# Covering a Greasy, Charged Helical Surface with a Nanobody

A binding site made of helices offers a mixed surface. Apolar side chains reward close, water-excluding contact, while the charged and polar side chains around them lose water when covered and need partners in return. A binder for such a site must therefore be greasy in some places and polar in others, with little room for confusing the two.

The target here was uroporphyrin-III C-methyltransferase from Novacetimonas, possibly only one domain of it, and the binder was a nanobody. All structures and outcomes described below were computed; none has been tested in an experiment.

Target sequence: MPDIKIKRVYDTPDPHDGVRILVDRLWPRGLHKSDVHMEYWLKDVAPSPELRRWFGHDPANWNMFQIRYRQELMHGNADLSRLMHLAGQQNVTLLYAAHNTQCNHALILQDFLRKTVAEQKMHG

Starting nanobody sequence: QVQLQESGGGLVQAGGSLRLSCAASGNISSDDVFGWYRQAPGKEREFVAGISSDGITEYADSVKGRFTISRDNAKNTVYLQMNSLKPEDTAVYYCAVPRLETRGKRELEMYWGQGTQVTVSS

In silico complex, binder last:
């Protein structure tokens, strides 16, 4: 199966990153587009604005945030369909800006994609 | 509006079990995610477990392997099966649901039940 990595958008690009995809709704602060090596910006795979504001990057809200975000992913959208297609065909790296590497949406998205792509390959 | 009514609390010896219920009524959405929270005296309210209509669950680390959340969509009822209870599980347990507030800003807000007391004696 192709590899699905996550990486902060500020970290140094690696030749092994494969397709680099920004998965934040908002553009990363402090970066020009010319400074960022990415092939796609898929805003709608990020949490809804309402969910992001409610979470507020507060660890106390992390558990309920995870449930709600997975539910948003289960409902699907065009950007998520595109991302699933890419991840099924080649290595991808999901780029995110959040400082907290332990409590961010890219972790949930990575897990969701790994499970969904594996399931699609088993059913054909 | 949504209304939440908890039941099933009580006094139990350490090592025992209890099953809490949360009956939800009113304007219930298929997208509702329900949670159990608890608050011990002098402590902040903390997350215990949550469940979506699709069966997506999460648990606090302190209860993993001992508590199981489930729901019956036909009855609009959420359950918390609590096994291997310890004195530190003593708290008021609250059922909760985040709902999108539409009267002003579009913000998620938590709606709470009244709570049910669980007391675990040593």
């Amino acid at each position: 199966m192709p590899d699905i990595k996550i990486k902060r958008v500020y970290d140094t690009p690696d030749p092994h990153d494969g397709v680099r995809i920004l998965v934040d709704r908002l553009w990363p602060r402090g970066l020009h587009k010319s400074d960022v090596h990415m092939e796609y910006w898929l805003k709608d795979v990020a949490p809804s604005p309402e969910l992001r504001r409610w979470f507020g990057h507060d660890p106390a809200n992390w558990n309920m945030f995870q449930i709600r975000y997975r539910q948003e992913l289960m409902h699907g959208n065009a950007d998520l369909s595109r991302l699933m297609h890419l991840a099924g065909q080649q290595n991808v790296t999901l780029l995110y800006a959040a400082h907290n590497t332990q409590c961010n949406h890219a972790l949930i998205l990575q897990d969701f994609l790994r499970k969904t792509v594996a399931e699609q390959k088993m059913h054909g | 509006q949504v209304q939440l009514q908890e039941s099933g609390g009580g006094l139990v010896q350490a090592g025992g079990s209890l099953r809490l219920s949360c009956a939800a009524s009113g304007n219930i959405s298929s997208d509702d995610v329900f949670g159990w929270y608890r608050q011990a005296p002098g402590k902040e309210r903390e997350f215990v477990a949550g469940i979506s209509s699709d069966g997506i669950t999460e648990y606090a680390d302190s209860v993993k392997g001992r508590f199981t959340i489930s729901r019956d969509n036909a009855k609009n009822t959420v359950y918390l099966q609590m096994n291997s209870l310890k004195p530190e599980d003593t708290a008021v347990y609250y059922c909760a649901v985040p709902r999108l507030e539409t009267r002003g800003k579009r913000e998620l807000e938590m709606y709470w039940g009244q709570g049910t007391q669980v007391t675990v004696s040593s």

The modelled site held the target's Leu51, Trp54, Met64 and Ile67 among charged Glu50, Arg53, Arg68 and Arg70 and polar Asn63, Gln66 and Gln71. The nanobody met it with all three binding loops (CDR1 to CDR3) and with framework residues Tyr37 and Phe47, which lay against Met64. Each variant was built on the best design so far, and its mutations were kept only if it was predicted to surpass that design.

## CDR3 beside Glu50 and Trp54

The first variant combined p.Leu100Gln, p.Glu107Thr and p.Leu108Phe, all in CDR3. Leu100 had packed against the target's Glu50, and Leu108 against Leu51, Trp54 and Arg68; Glu107 had no lasting contact. Together, the mutations were predicted to make binding weaker. Phe108 kept only Trp54, Gln100 merely grazed the target, and the salt bridge from the binder's Arg106 to Glu50 disappeared. Phenylalanine's different shape probably suited the space left by Leu108 poorly.

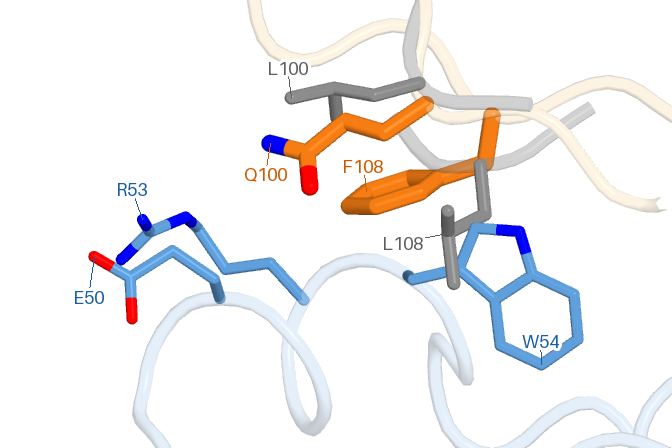
p.Leu108Phe and p.Leu100Gln near the target's Glu50, Arg53 and Trp54, with old side chains gray, new ones orange and target residues blue. These views use one predicted model apiece and draw its polar contacts as dashes; some don't hold up in repeat predictions, and the text doesn't count them.

## CDR1 and CDR2 over Gln66 and Ile67

The next variant carried p.Gly35Ile in CDR1, p.Glu58Asn in CDR2 and p.Leu108Asp in CDR3. Gly35 had made slight contact with Met64, Glu58 had covered Gln66 and Ile67, and Leu108 had its three partners as before. With these mutations made, recognition of the target was predicted to deteriorate sharply. The model could not place this binder with confidence, so no new contacts can be read. One likely contributor was Asp108, which would set a charge against apolar Leu51 and Trp54.

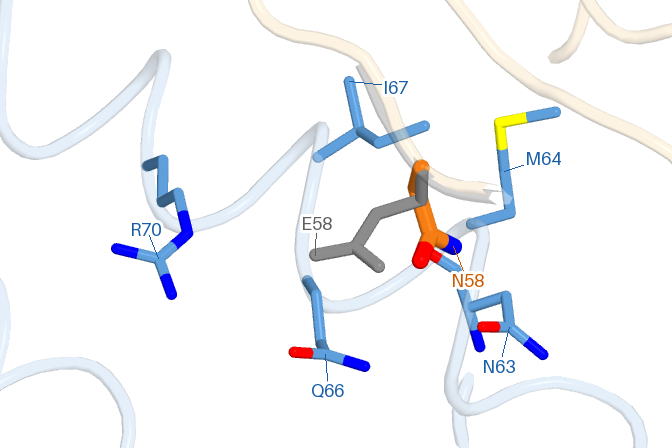
p.Glu58Asn near the target's Asn63, Met64, Gln66, Ile67 and Arg70, with the variant laid onto the earlier design's pose.

A further variant paired p.Val33Ala in CDR1 with p.Ile56Leu in CDR2. Val33 had nestled against Met64, Ile67 and Arg68, and Ile56 against Ile67 and Arg70. Introduced into the best design so far, the pair was predicted to weaken binding greatly. Again the arrangement was too uncertain to interpret. Alanine's smaller side chain probably left Met64 and Ile67 less well covered, though the share owed to Leu56 is unknown.

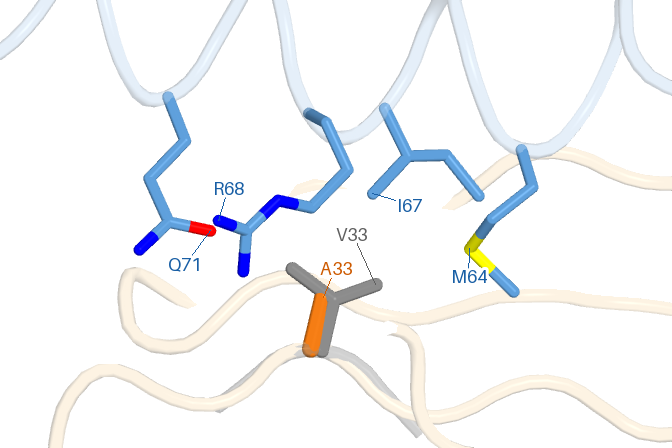
p.Val33Ala near the target's Met64, Ile67, Arg68 and Gln71.

Next came p.Asp31Glu in CDR1 with p.Glu58Leu in CDR2. Asp31 had hydrogen-bonded to Gln71 through its backbone and also to His75, while Glu58 lay over Gln66 and Ile67. The two mutations were predicted to make binding stronger. Leu58 kept both partners and added Asn63, while the backbone of Glu31 now bonded to Arg68. An apolar side chain probably suited Ile67 better than a charged one, but the pair was never separated. Both mutations were carried forward.

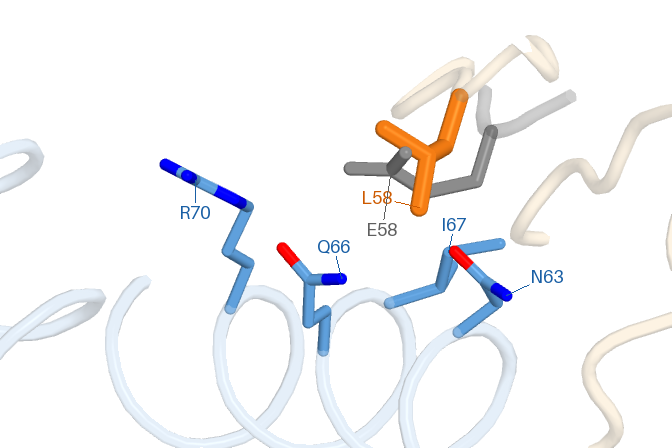
p.Glu58Leu near the target's Asn63, Gln66, Ile67 and Arg70.

## The CDR1 face around Met64

On this updated design, a variant introduced p.Phe34Ile in CDR1 and p.Gly50Lys in CDR2. Phe34 had lightly touched Met64, and Gly50 had done the same to Ile67. With both mutations in place, recognition of the target was predicted to deteriorate severely. No dependable pose emerged. Lysine probably brought unwanted bulk and charge to a spot where glycine had sat close to an apolar residue.

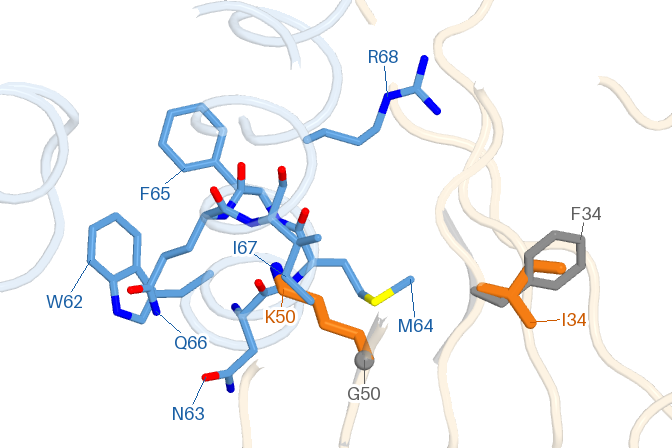
p.Gly50Lys and p.Phe34Ile near target residues Trp62 to Arg68, with the variant laid onto the earlier design's pose.

Another variant held p.Val33Gln, p.Phe34Tyr and, in CDR3, p.Glu109Val. Val33 had packed against Met64, Ile67 and Arg68; Phe34 and Glu109 had only brushed Met64 and Trp54 respectively. When these were introduced into the best design so far, binding was predicted to be much weakened. The binder's placement became unreliable. Polar glutamine was probably a poor substitute for valine beside Met64 and Ile67.

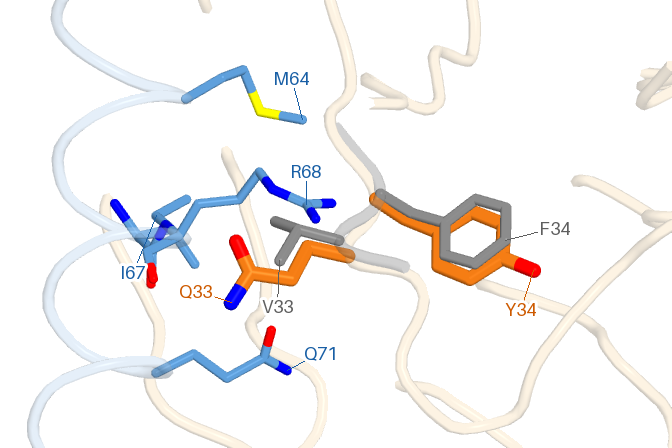
p.Val33Gln and p.Phe34Tyr near the target's Met64, Ile67, Arg68 and Gln71, with the variant laid onto the earlier design's pose.

The following variant joined p.Phe34Trp, p.Ser53Gly in CDR2 and p.Arg106Tyr in CDR3. Phe34 and Ser53 had light contacts with Met64 and Gln71. Arg106 had done more, with a salt bridge to Glu50 and a backbone hydrogen bond to Arg53. The set was predicted to make binding far weaker, and the model lost its confident view of the complex. Tyrosine carries no positive charge, so it could not replace the salt bridge to Glu50.

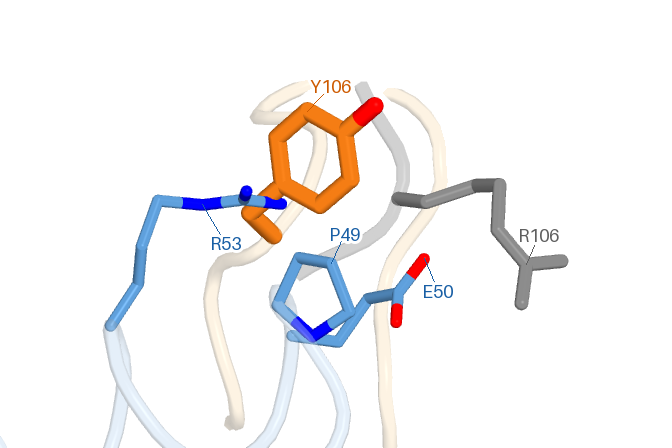
p.Arg106Tyr near the target's Pro49, Glu50 and Arg53, with the variant laid onto the earlier design's pose.

Then p.Val33Asn was combined with p.Ile51Val in CDR2. Val33 still held Met64, Ile67 and Arg68, whereas Ile51 made only marginal contact with Ile67. Should this pair be made, recognition of the target was expected to deteriorate greatly. No trustworthy contacts remained to examine. Asparagine's polarity was the more likely problem, since p.Ile51Val is a small change between apolar residues.

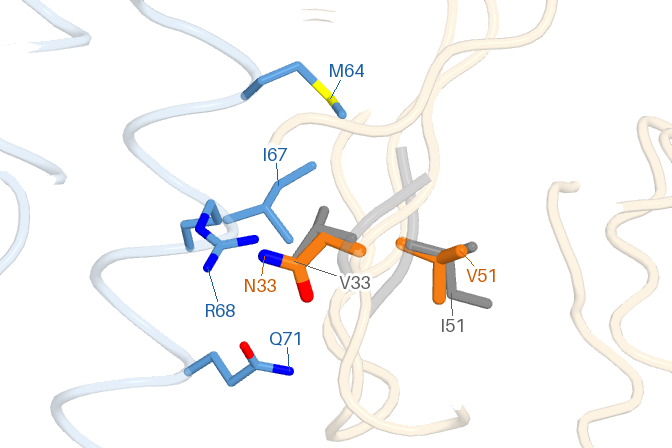
p.Val33Asn and p.Ile51Val near the target's Met64, Ile67, Arg68 and Gln71, with the variant laid onto the earlier design's pose.

## CDR2 between Arg70 and Gln71

One variant brought together p.Asp54Arg and p.Ile56Arg in CDR2 and p.Leu100Ser in CDR3. Asp54 had skimmed Gln71, Ile56 now packed against Arg70 and Gln71, and Leu100 lay on Glu50. Introduced together, they were predicted to weaken binding drastically. The interface could not be modelled with confidence. Arg56 would probably have been repelled by the target's Arg70, as like charges are.

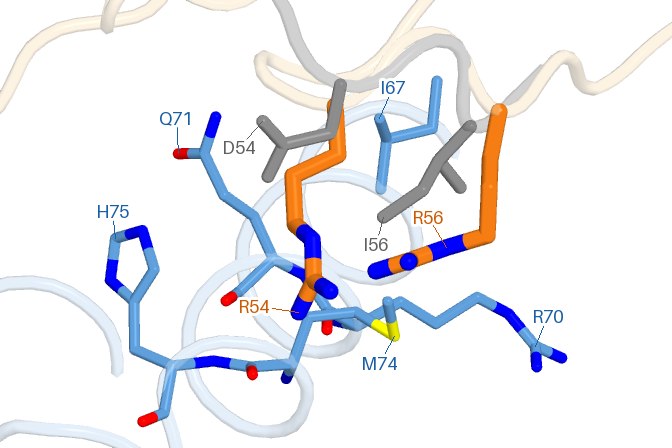
p.Ile56Arg and p.Asp54Arg near the target's Ile67, Arg70, Gln71, Met74 and His75, with the variant laid onto the earlier design's pose.

Another combined p.Val33Gln, p.Ile56Tyr and p.Leu108Trp. The old residues had covered Met64, Ile67 and Arg68 (Val33), Arg70 and Gln71 (Ile56), and Leu51, Trp54 and Arg68 (Leu108). These mutations were predicted to make binding much weaker. Yet Gln33 gained hydrogen bonds to the backbone of Ile67 and to Gln71, Tyr56 touched Ile67 and Arg70, and Trp108 added Glu50 to its partners. Gln33 lost Met64, and the backbone bond from Glu31 to Arg68 vanished. These losses seem too modest to explain so large a drop.

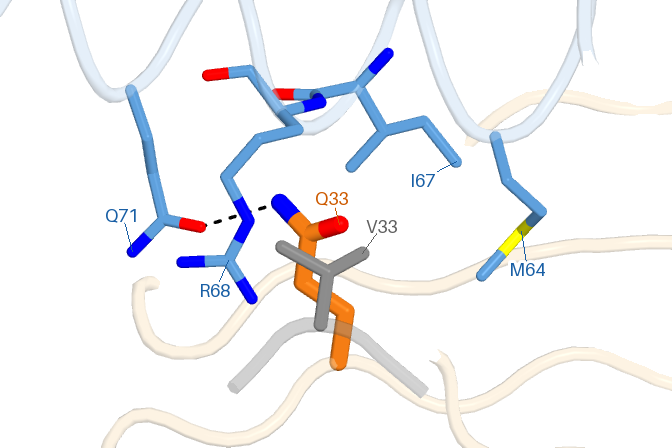
p.Val33Gln near the target's Met64, Ile67, Arg68 and Gln71.

A variant with p.Val33Asn, p.Gly50Phe and p.Ile56Ser followed. Val33 and Ile56 had their usual partners, and Gly50 its faint touch on Ile67. With all three changed, recognition of the target was predicted to deteriorate heavily. The predicted pose was not reliable. Two apolar contacts had become polar and a large ring had replaced glycine, and any of these could have contributed.

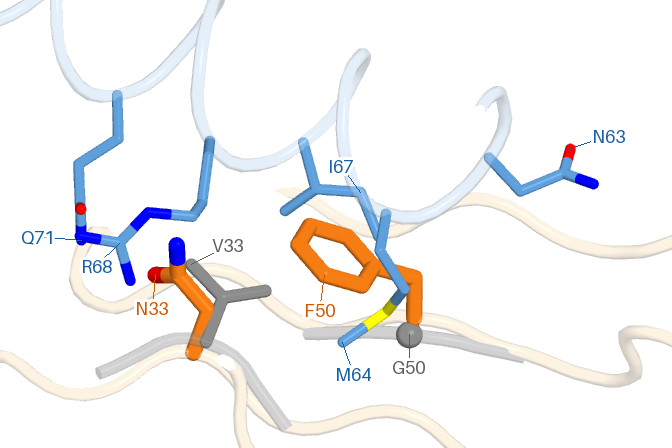
p.Val33Asn and p.Gly50Phe near the target's Asn63, Met64, Ile67, Arg68 and Gln71, with the variant laid onto the earlier design's pose.

## Position 58 beside Asn63

Attention now moves to p.Leu58Lys in CDR2, tried with p.Met110Gln in CDR3. Leu58 had covered Asn63, Gln66 and Ile67, and Met110 had packed against Trp54. When the two were introduced into the best design so far, binding was predicted to be profoundly weakened. The model gave no clear placement. Lysine probably put a charge where an apolar side chain had met Ile67.

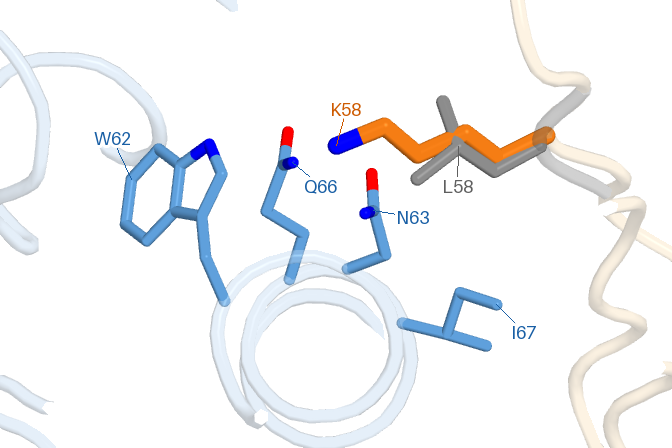
p.Leu58Lys near the target's Trp62, Asn63, Gln66 and Ile67, with the variant laid onto the earlier design's pose.

The same position was changed by p.Leu58Met, alongside p.Ala96Phe in CDR3. Leu58 had the three partners just described, and Ala96 had barely met Met64. The pair was predicted to make binding far weaker, again without a usable pose. Methionine is apolar too, so the bulk of Phe96 may have done the greater harm, but nothing separates them.

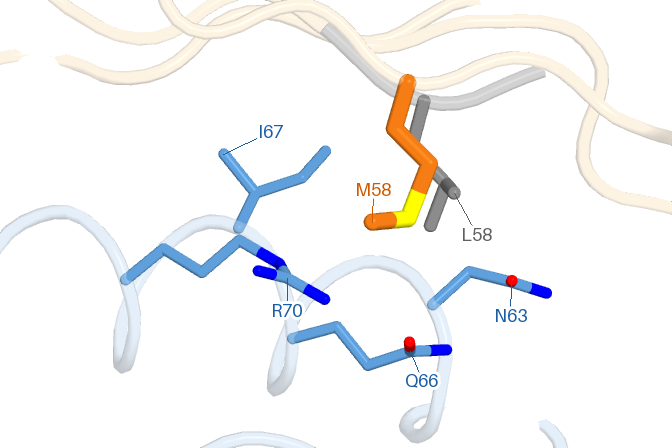
p.Leu58Met near the target's Asn63, Gln66, Ile67 and Arg70.

Next, p.Leu58Asp was joined by p.Ser52Thr in CDR2. Leu58 was as before, and Ser52 had slight contact with Ile67 and Gln71. Should both be made, recognition of the target was expected to deteriorate markedly, to a large degree. The binding arrangement could not be resolved. Aspartate's charge was probably ill suited to Ile67.

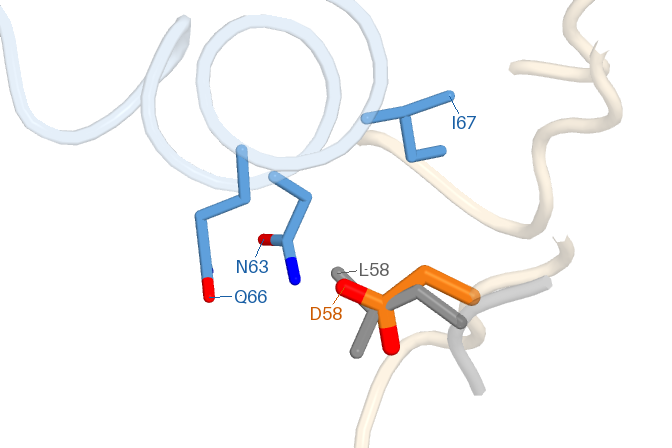
p.Leu58Asp near the target's Asn63, Gln66 and Ile67.

## CDR3 and CDR1 from Glu50 to Arg68

One variant carried p.Gly35Ser, p.Arg106His and p.Leu108Phe. Gly35 had grazed Met64, Arg106 had its salt bridge to Glu50 and backbone bond to Arg53, and Leu108 had covered Leu51, Trp54 and Arg68. Introduced into the best design so far, they were predicted to weaken binding severely. No firm contacts could be assigned. Histidine is shorter than arginine and often uncharged, so it probably made a poorer partner for Glu50.

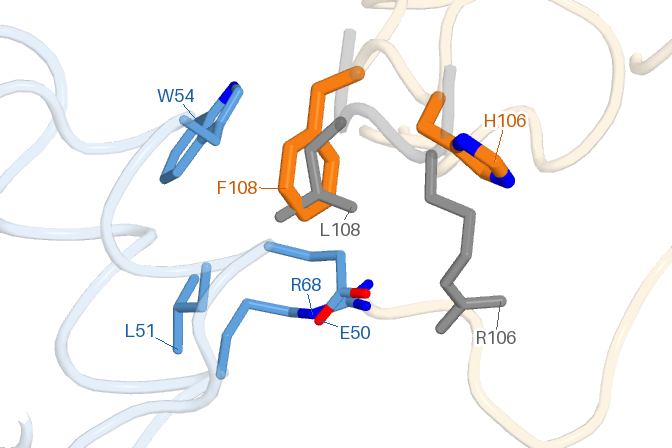
p.Leu108Phe and p.Arg106His near the target's Glu50, Leu51, Trp54 and Arg68.

Another held p.Glu31Asp, which restored the starting residue, with p.Phe34Met and p.Lys105Arg. Glu31 had bonded to Arg68 through its backbone, Phe34 had lightly touched Met64, and Lys105 had no lasting contact. The trio was predicted to make binding much weaker. The backbone of Asp31 reached both Arg68 and Gln71, but Val33 lost Met64, Arg106 its bond to Arg53, and Leu108 its contact with Leu51. Those losses fit the direction of the result, though not clearly its size.

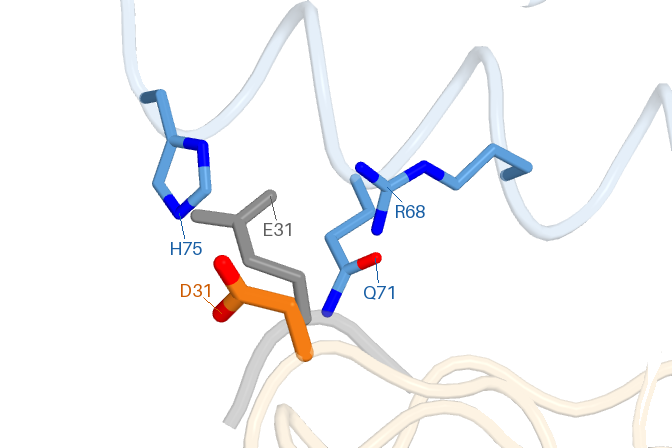
p.Glu31Asp near the target's Arg68, Gln71 and His75.

A variant then combined p.Phe34Tyr, p.Pro98Leu and p.Met110Gln. Phe34 had its light touch on Met64; Pro98 had packed against Trp54 and Met64, with a backbone hydrogen bond to Arg68; Met110 lay on Trp54. With these mutations, recognition of the target was predicted to improve. Leu98 packed against Trp54, Met64 and Arg68, Gln110 kept Trp54, and Leu108 gained Glu50. Leucine's larger apolar side chain probably helped cover this patch, but the three mutations were not tested apart. All were kept.

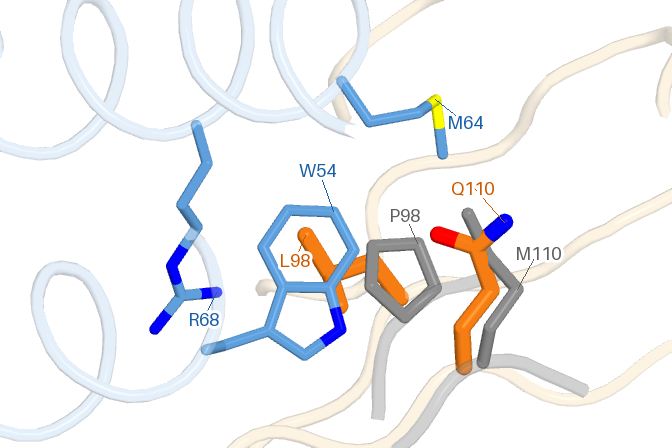
p.Pro98Leu and p.Met110Gln near the target's Trp54, Met64 and Arg68.

## The resulting interface

This last variant was the overall best, and its binding was predicted to be far stronger than that of the starting nanobody. It differed by p.Asp31Glu, p.Phe34Tyr, p.Glu58Leu, p.Pro98Leu and p.Met110Gln. In its confidently modelled complex, Glu31 also formed a salt bridge with the target's Arg68, and Ser53 a hydrogen bond with Gln71.

Final nanobody sequence: QVQLQESGGGLVQAGGSLRLSCAASGNISSEDVYGWYRQAPGKEREFVAGISSDGITLYADSVKGRFTISRDNAKNTVYLQMNSLKPEDTAVYYCAVLRLETRGKRELEQYWGQGTQVTVSS

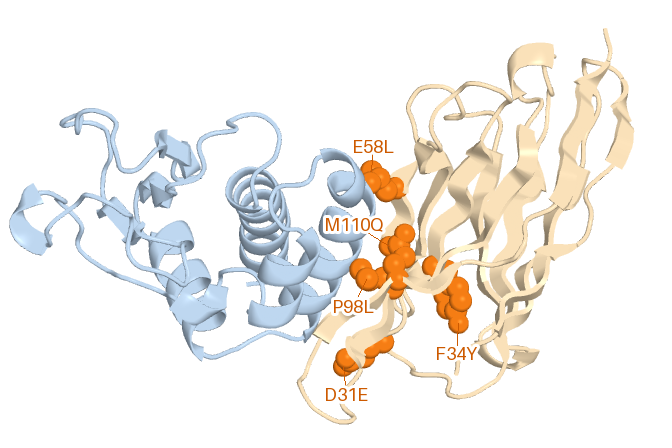
The whole final complex, with the target pale blue, the binder pale orange and the side chains that differ from the start shown as orange spheres.

## What this target wants from a binder

The predictions favored an apolar core. Valine at 33 met Met64, Ile67 and Arg68, and every variant with alanine, asparagine or glutamine there fared far worse. Isoleucine at 56 likewise outlasted leucine, serine, tyrosine and arginine. At 58, leucine was favored over the original glutamate and over asparagine, lysine, aspartate and even methionine. In CDR3, leucine was favored at 98, at 100 over glutamine and serine, and at 108 over phenylalanine, tryptophan and aspartate.

Charge was favored where it had a partner: arginine at 106 facing Glu50, rather than tyrosine or histidine, and glutamate at 31 near Arg68. Close to the helices, the small residues Gly35, Gly50 and Ala96 are best left alone, since every variant that enlarged one was predicted to fail.

These lessons keep some doubt, because mutations always came in groups. Tyr34 and Gln110 each appeared in a poor variant as well as in the final design, so company mattered. The predictions favor keeping the apolar core and the Arg106 pairing, avoiding charge at 58 and 108, and testing mutations singly before crediting any one of them.